The target is bacteriohemerythrin from Sunxiuqinia.

Target sequence: MATANTIHWKDKYSIGNKSIDSDHMKLFEIYNQLVELVNMGYNKSTFSEALSKMTDYSIYHFKKEEEYMEKMMYPDLNMHKKEHRSYILKISYFNANFSTNNPPNALHIMKFIEEWWKTHIQKIDPEYEYFKKSNHLKVRYQTLKF

Starting antibody Fv, with heavy (HC) and light (LC) chains each numbered sequentially: VH: QVQLVQSGAEVKKPGSSVKVSCKASGGEFDILNASWVRQAPGQGLEWMGSIHLLFLRVNYAQKFQGRVTITADESTSTAYMELSSLRSEDTAVYYCARWFFFHGGHWGQGTLVTVSS VL: DIQMTQSPSSVSASVGDRVTITCRASQGILSYLNWYQQKPGKAPKLLIYAASKLQSGVPSRFSGSGSGTDFTLTISSLQPEDFATYYCQQDLHRWTFGQGTKVEIK

The two are predicted to dock like this:
Amino acid sequence: MATANTIHWKDKYSIGNKSIDSDHMKLFEIYNQLVELVNMGYNKSTFSEALSKMTDYSIYHFKKEEEYMEKMMYPDLNMHKKEHRSYILKISYFNANFSTNNPPNALHIMKFIEEWWKTHIQKIDPEYEYFKKSNHLKVRYQTLKF
Amino acid sequence: QVQLVQSGAEVKKPGSSVKVSCKASGGEFDILNASWVRQAPGQGLEWMGSIHLLFLRVNYAQKFQGRVTITADESTSTAYMELSSLRSEDTAVYYCARWFFFHGGHWGQGTLVTVSS
Amino acid sequence: DIQMTQSPSSVSASVGDRVTITCRASQGILSYLNWYQQKPGKAPKLLIYAASKLQSGVPSRFSGSGSGTDFTLTISSLQPEDFATYYCQQDLHRWTFGQGTKVEIK
């Protein structure tokens, strides 16, 4: 019988920000709880409630990231917000349709979540940390020219 | 810091209804979920129901099914609980809670509802 | 419904004592178990979430353990401010509270 796999935190997932990394670690913990639930075969209503819990933490985390990006005047903030909104819409669609005659497959949902978060943390989130460091260096360099 | 502020205490007659509000303080805090829990004098905590706006989901405890209505207004960051056909045993402190796992729940200060003739 | 049974219903203890409160779920709830402290006239306060995770700002003398059906809250050295009622609560499927455990001064 097919099963979902847990995600173990590794240094490669770090974006260089302790507060954000801590949130990402907690997201992996919640994901791993969902994996355990799915592999034990709990009913659809129970999975839907657990998925809501992860989604709520994701929304909290996204707001925290977006405020952080706004304060640093990150130029790609709107595109990053779009990534966050798209994820939330997709998960909400899955969750809202779980009671229908043709509900989403729970393992398919788990695969989507795993791939989305791994990609987002490794490819998307580091860009605002790269911008912050680069912008700080640009300001320092311009000050020294005179 | 976000706080949950509930409407004031109420005295109600049997057979009437009460609607308790729960507003997030701070203006920008969206209420996406809320749970309502009551506590009768000297008794334990009793979950009444929960709403999650994003998923269009409202769940009620079996005991209150048919008498409780839970709603929320995202634009005002306010959740509501209405309990109808009040009885004397509905005398309790009613709490709203916003679940925020791993960072704890935020609880309102409670609203005393007294049902007496 | 998932029923939560706490034991004991009350504990009489002295400052410095180790206090253990247990909670049993009627079916497996993995680690979806929270512990709350409530003082008279106050809203409940979250102490432990996900069975064993300490809430921010909660003293390290509080700890939680267990998974599945059997859970424990431990206060390693009881302090004067710890005299309160404690509730377990599952949040795997809806919410269910234990009946509470009152910790009283001996």

Every structure and outcome here is a prediction model's view of the interface, not a laboratory measurement.

The first candidate is HC F101Y, in CDR-H3, where the phenylalanine rests against target I30 and Y57. The mutation is predicted to be strongly advantageous, and the candidate becomes the reference, the best design so far. Tyrosine keeps I30, trades Y57 for target Q33 and K53, and hydrogen-bonds to Q33. Its hydroxyl probably suits the polar rim of this hydrophobic patch.

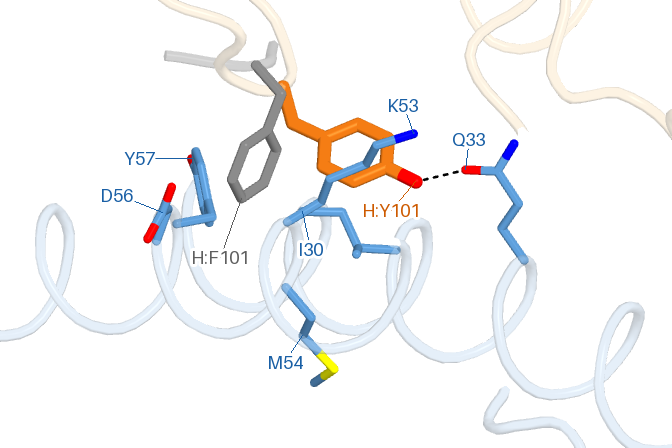
HC F101Y near target I30, Q33 and K53, with the old side chain gray, the new one orange and target residues blue. These views use one predicted model apiece and draw its polar contacts as dashes; a bond that most other predictions lack is treated as absent in the text.

LC R94F/W95Y alters CDR-L3, where R94 bonds to target E49 through the backbone and W95 has no stable contact. The pair is predicted to be damaging and is dropped. F94 lies against E49 without that bond, and Y95 reaches target K53. The missing bond may matter, though heavy-chain contacts also shift.

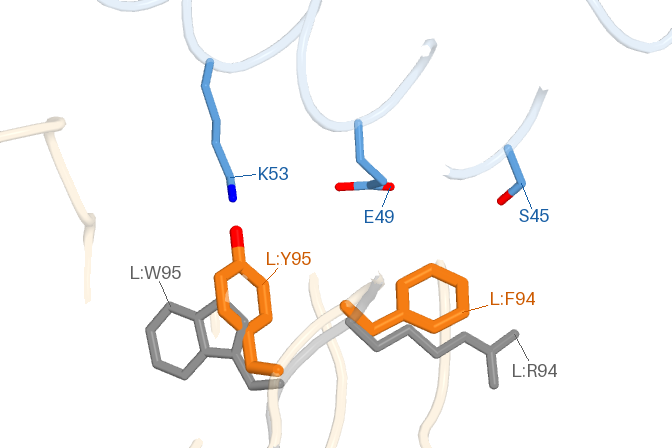
LC R94F/W95Y with target S45, E49 and K53.

In HC L32R/F55I with LC S31G, the best-connected old residue is F55, touching target L51, S52, T55, I91 and N95; the other two only graze the target. The prediction is that this is damaging, so the reference stands. R32 forms a salt bridge with target D56, but HC H52 loses its hold on D56, and I55 keeps only S52 and N95. These losses seem to outweigh the new ion pair.

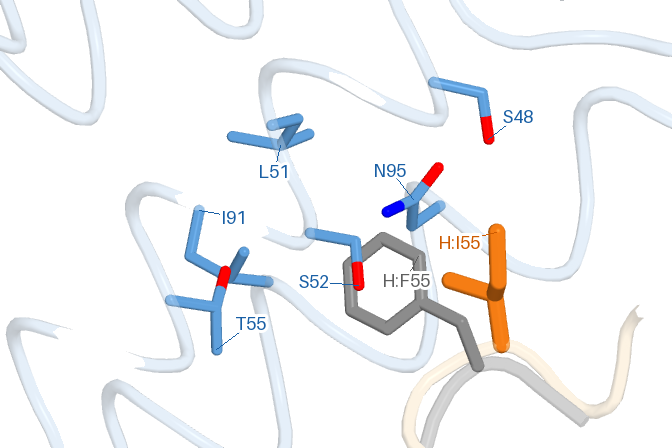
HC F55I among target L51, S52, T55 and N95.

Next comes HC R57N/N59K with LC S31H. R57 touches target E49 and hydrogen-bonds to target S52, while N59 and S31 make marginal contacts. Predicted to be damaging, the set is discarded. K59 pairs with E49 and H31 bonds to target E36, but N57 loses both arginine contacts and LC H93 loses its bond to E49. The new polar contacts may merely displace existing ones.

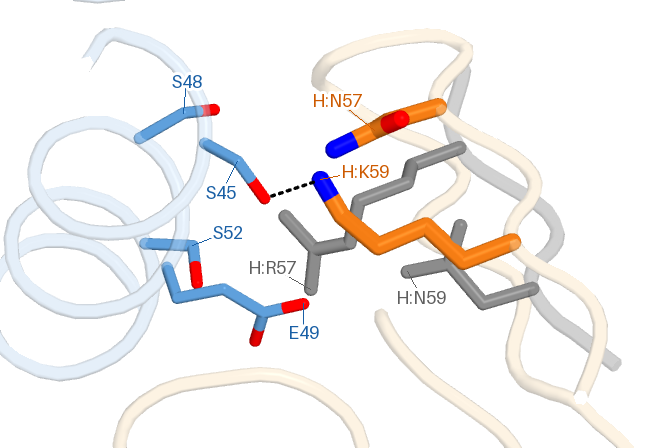
HC R57N/N59K beside target S48, E49 and S52.

HC F29E/L32W/L54G replaces three residues that skim the target, around Y60, D56 and I59 respectively. It is predicted to be severely damaging and is not kept. W32 settles on target I59, E29 has no stable partner, and G54 hardly reaches the surface. The contacts do not explain so large an effect; removing two hydrophobic side chains might unsettle the loops.

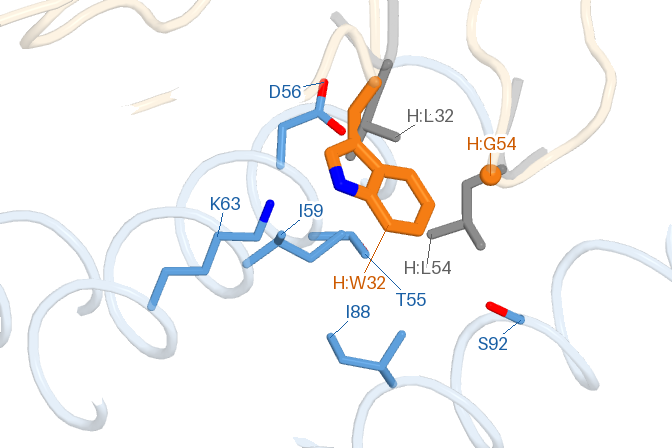
HC L32W/L54G near target D56, I59 and S92.

HC F100L arrives with LC K53R/R94F. HC F100 lies against target D56, Y57 and Y60, LC K53 touches target E29, and LC R94 has its backbone bond to target E49. This candidate is predicted to be advantageous, and all three mutations enter the reference. Leucine keeps the same partners, R53 forms a salt bridge with E29, and F94 adds packing on E49, this time retaining the backbone bond. Any of them could contribute.

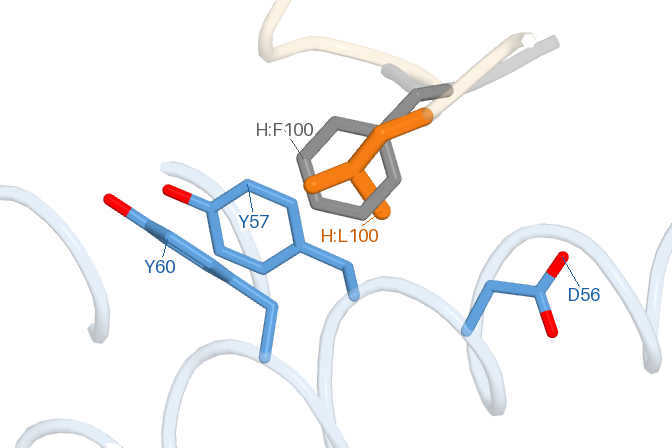
HC F100L with target D56, Y57 and Y60.

HC L100V with LC L30D changes that new leucine and another that covers target E36, L37 and M40. The combination is predicted to be damaging, and both leucines stay. V100 has no steady contact, and D30 only brushes its patch. Valine is probably too short, while aspartate brings negative charge to a surface that is hydrophobic and acidic.

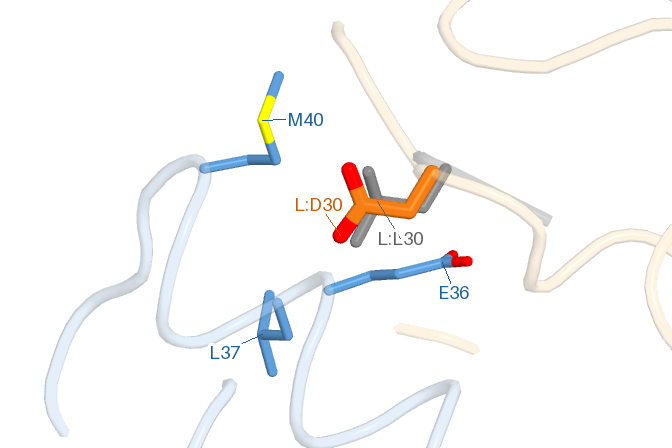
LC L30D facing target E36, L37 and M40.

HC H103F with LC R53L replaces a histidine resting on target Y60 and the arginine paired with target E29. The reference holds, as this is predicted to be damaging. F103 still meets Y60, but leucine cannot form the salt bridge. That loss is a plausible cause, although the mutations are not separated.

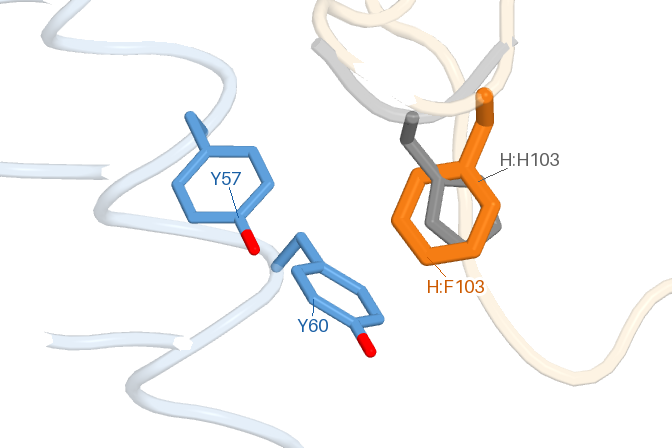
HC H103F beside target Y57 and Y60.

HC H52R is combined with LC L30V. The histidine hydrogen-bonds to target D56, and the leucine covers target E36, L37 and M40. Together they are predicted to be advantageous and are carried forward. V30 keeps all three partners, while R52 forms salt bridges with target E49 and D56 and touches S52. Engaging two carboxylates may outweigh the nearby positive charge of target K53 and some lost packing by HC F55.

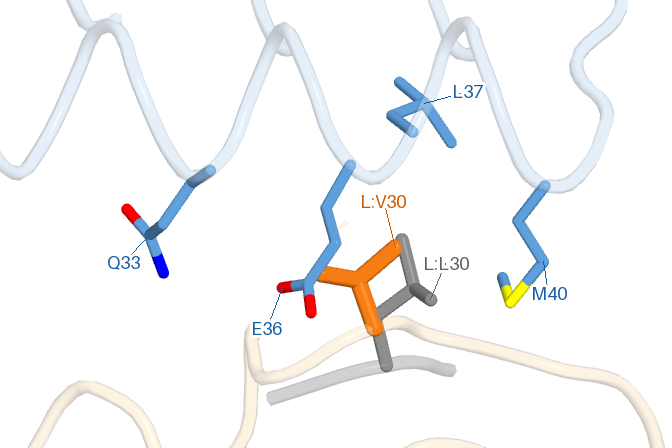
LC L30V with target E36, L37 and M40.

In HC N33D/L54E with LC Y32I, N33 initially bonds to target D56, L54 touches target I59, and Y32 leans on target Q33 and K53. The candidate is predicted to be highly damaging and is set aside. D33 puts negative charge next to D56, E54 sets a carboxylate against hydrophobic I59, and I32 scarcely reaches Q33. Repulsion and lost aromatic packing probably add up.

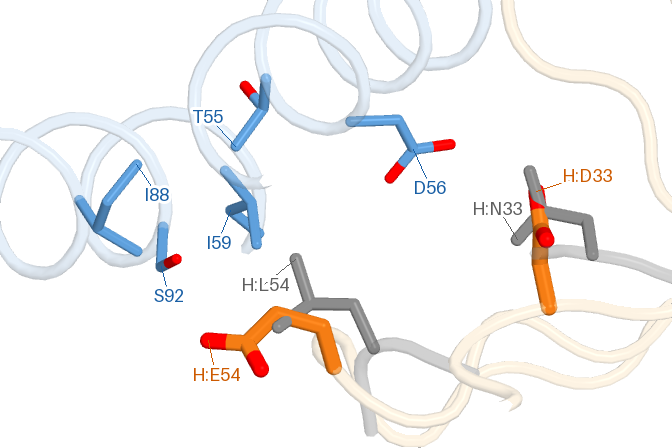
HC N33D/L54E near target T55, D56 and I59.

HC H103D changes a histidine that contacts target Y57 and Y60 and hydrogen-bonds to the latter. This single mutation is predicted to be damaging, so histidine remains. Aspartate makes no stable contact, suggesting that a short, charged side chain cannot stand in for a ring against these tyrosines.

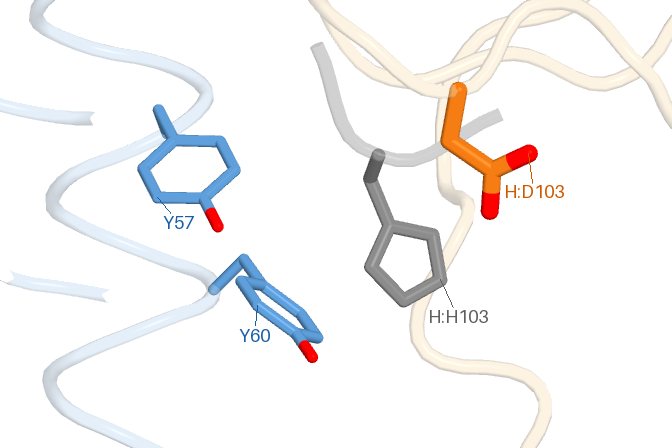
HC H103D with target Y57 and Y60.

HC Y101N/F102E with LC Y32D replaces three aromatic residues that between them cover target K26, E29, I30, Q33, K53 and Y57. The change is predicted to be severely damaging and is not adopted. The model cannot place this binder with confidence, so no new contacts can be read. Removing so much aromatic surface at once is a likely reason.

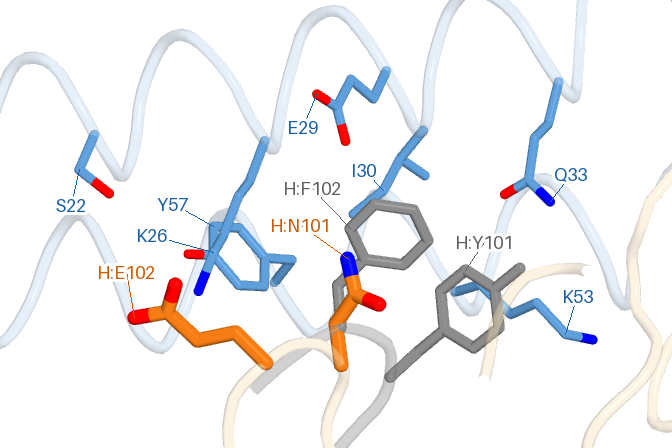
HC Y101N/F102E laid onto the reference pose, near target K26, E29, I30 and Y57.

HC D30S/F102G concerns an aspartate paired with target K63 and a ring lying across target K26, E29, I30 and Y57. It is predicted to be tolerated, with essentially no change, and the reference is retained. S30 loses the salt bridge, G102 only grazes K26, and HC Y101 shifts from target Q33 and K53 toward K26. New packing by HC L32 and L100 may compensate, but the contacts do not fully explain the tolerance.

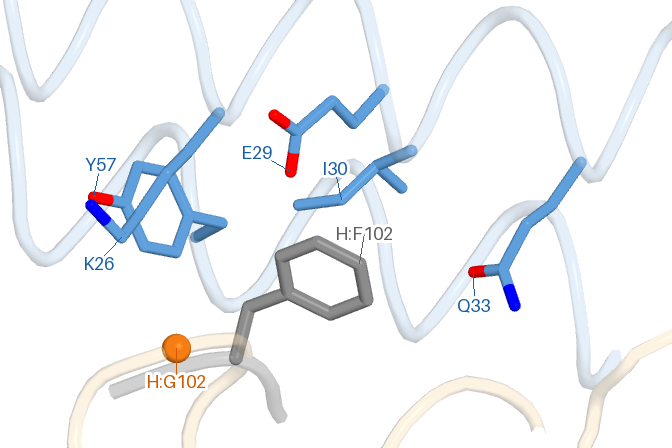
HC F102G among target K26, E29, I30 and Y57.

LC Y32D/A50S/D91N follows. Y32 rests on target Q33 and K53, A50 skims Q33, and D91 makes a backbone hydrogen bond with K53. The trio is predicted to be damaging and is left behind. S50 and N91 behave like their predecessors, while D32 gains a salt bridge with target K53. That ion pair may be a poor exchange for the ring's packing.

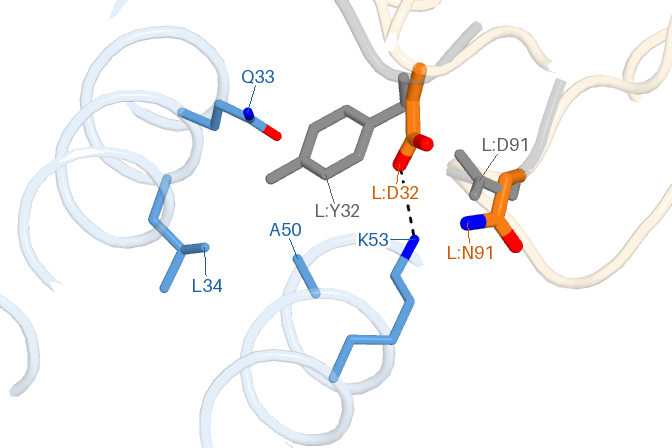
LC Y32D/D91N near target Q33, A50 and K53.

HC R52A with LC S31I changes the arginine spanning target E49 and D56 and a serine bonded to target Q33. A strongly damaging effect is predicted, and neither mutation is kept. Alanine loses both salt bridges, I31 touches Q33 without bonding, and LC Y32 loses its packing. The result fits an important role for the arginine, though the light-chain disturbance may share the blame.

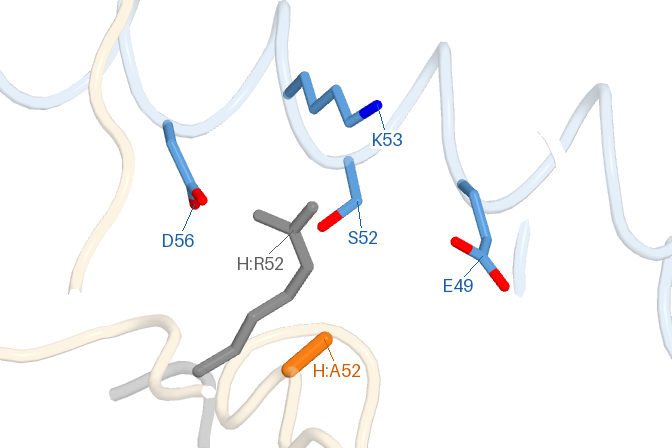
HC R52A with target E49, S52, K53 and D56.

HC Y101M replaces the tyrosine that contacts target I30, Q33 and K53. Methionine is predicted to be damaging here, leaving the reference unchanged. It keeps only I30 and loses the hydrogen bond to Q33, so hydrophobic contact alone appears to fall short.

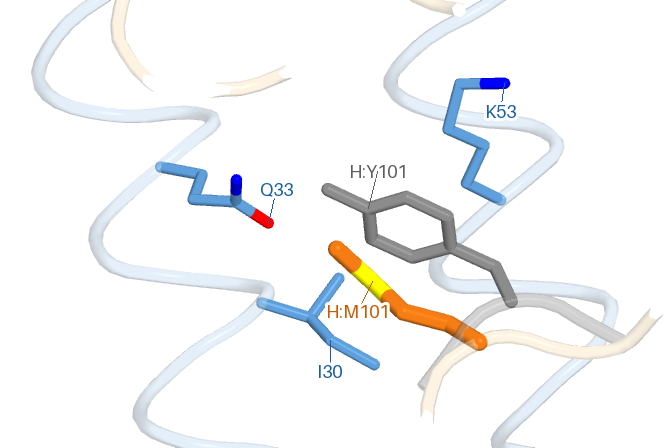
HC Y101M beside target I30, Q33 and K53.

HC F55N/Y101L changes the same tyrosine along with a phenylalanine resting on target S92. This pair is predicted to be very damaging and is dropped. L101 retains only target I30, and N55 has no stable partner. The larger penalty than with methionine could reflect the loss of F55, a poorer fit of leucine, or both.

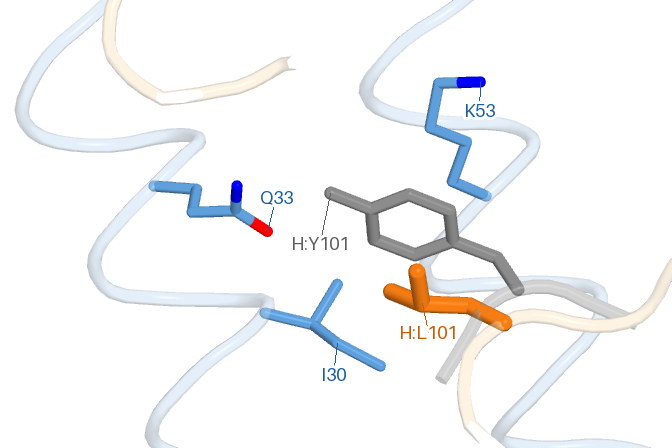
HC Y101L beside target I30, Q33 and K53.

The best design overall carries HC H52R/F100L/F101Y and LC L30V/K53R/R94F. Relative to the start, this set is predicted to be strongly advantageous, and its interface is modelled with confidence.

Final design: VH: QVQLVQSGAEVKKPGSSVKVSCKASGGEFDILNASWVRQAPGQGLEWMGSIRLLFLRVNYAQKFQGRVTITADESTSTAYMELSSLRSEDTAVYYCARWLYFHGGHWGQGTLVTVSS VL: DIQMTQSPSSVSASVGDRVTITCRASQGIVSYLNWYQQKPGKAPKLLIYAASRLQSGVPSRFSGSGSGTDFTLTISSLQPEDFATYYCQQDLHFWTFGQGTKVEIK

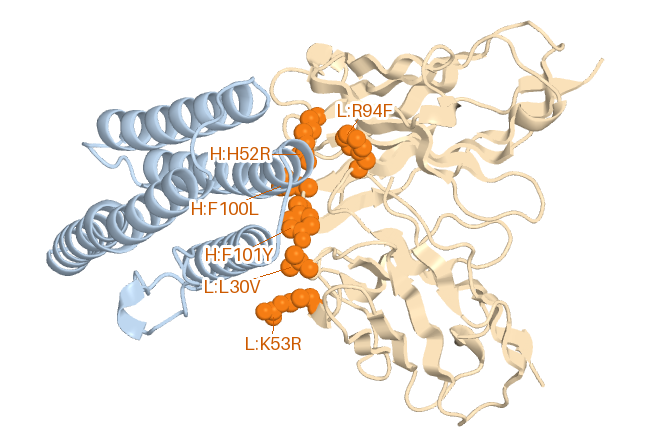
The whole final complex, with the target pale blue, the binder pale orange and side chains that differ from the start as orange spheres.

Against this target, the predictions most clearly favor tyrosine at HC 101, where a ring covers target I30 and a hydroxyl can bond to Q33. Single mutations place it above both phenylalanine and methionine. They also favor histidine over aspartate at HC 103, against target Y57 and Y60.

The other preferences are inferred from combined mutations. The target's acidic residues appear best met by arginine, at HC 52 for E49 and D56 and at LC 53 for E29, with a neutral hydrogen-bonding residue at HC 33 beside D56. Favored packing comes from an aromatic ring at LC 32, an aliphatic side chain at LC 30, a hydrophobic residue with leucine's reach at HC 100, and probably hydrophobic residues at HC 54 and 55. HC D30 and F102 look more replaceable than their contacts suggest.

The predictions disfavor negative charge beside target D56 or against the hydrophobic surfaces at I59, L37 and M40, as well as the removal of several aromatic residues at once. They also tend to disfavor a new salt bridge that comes at the cost of existing packing or hydrogen bonds.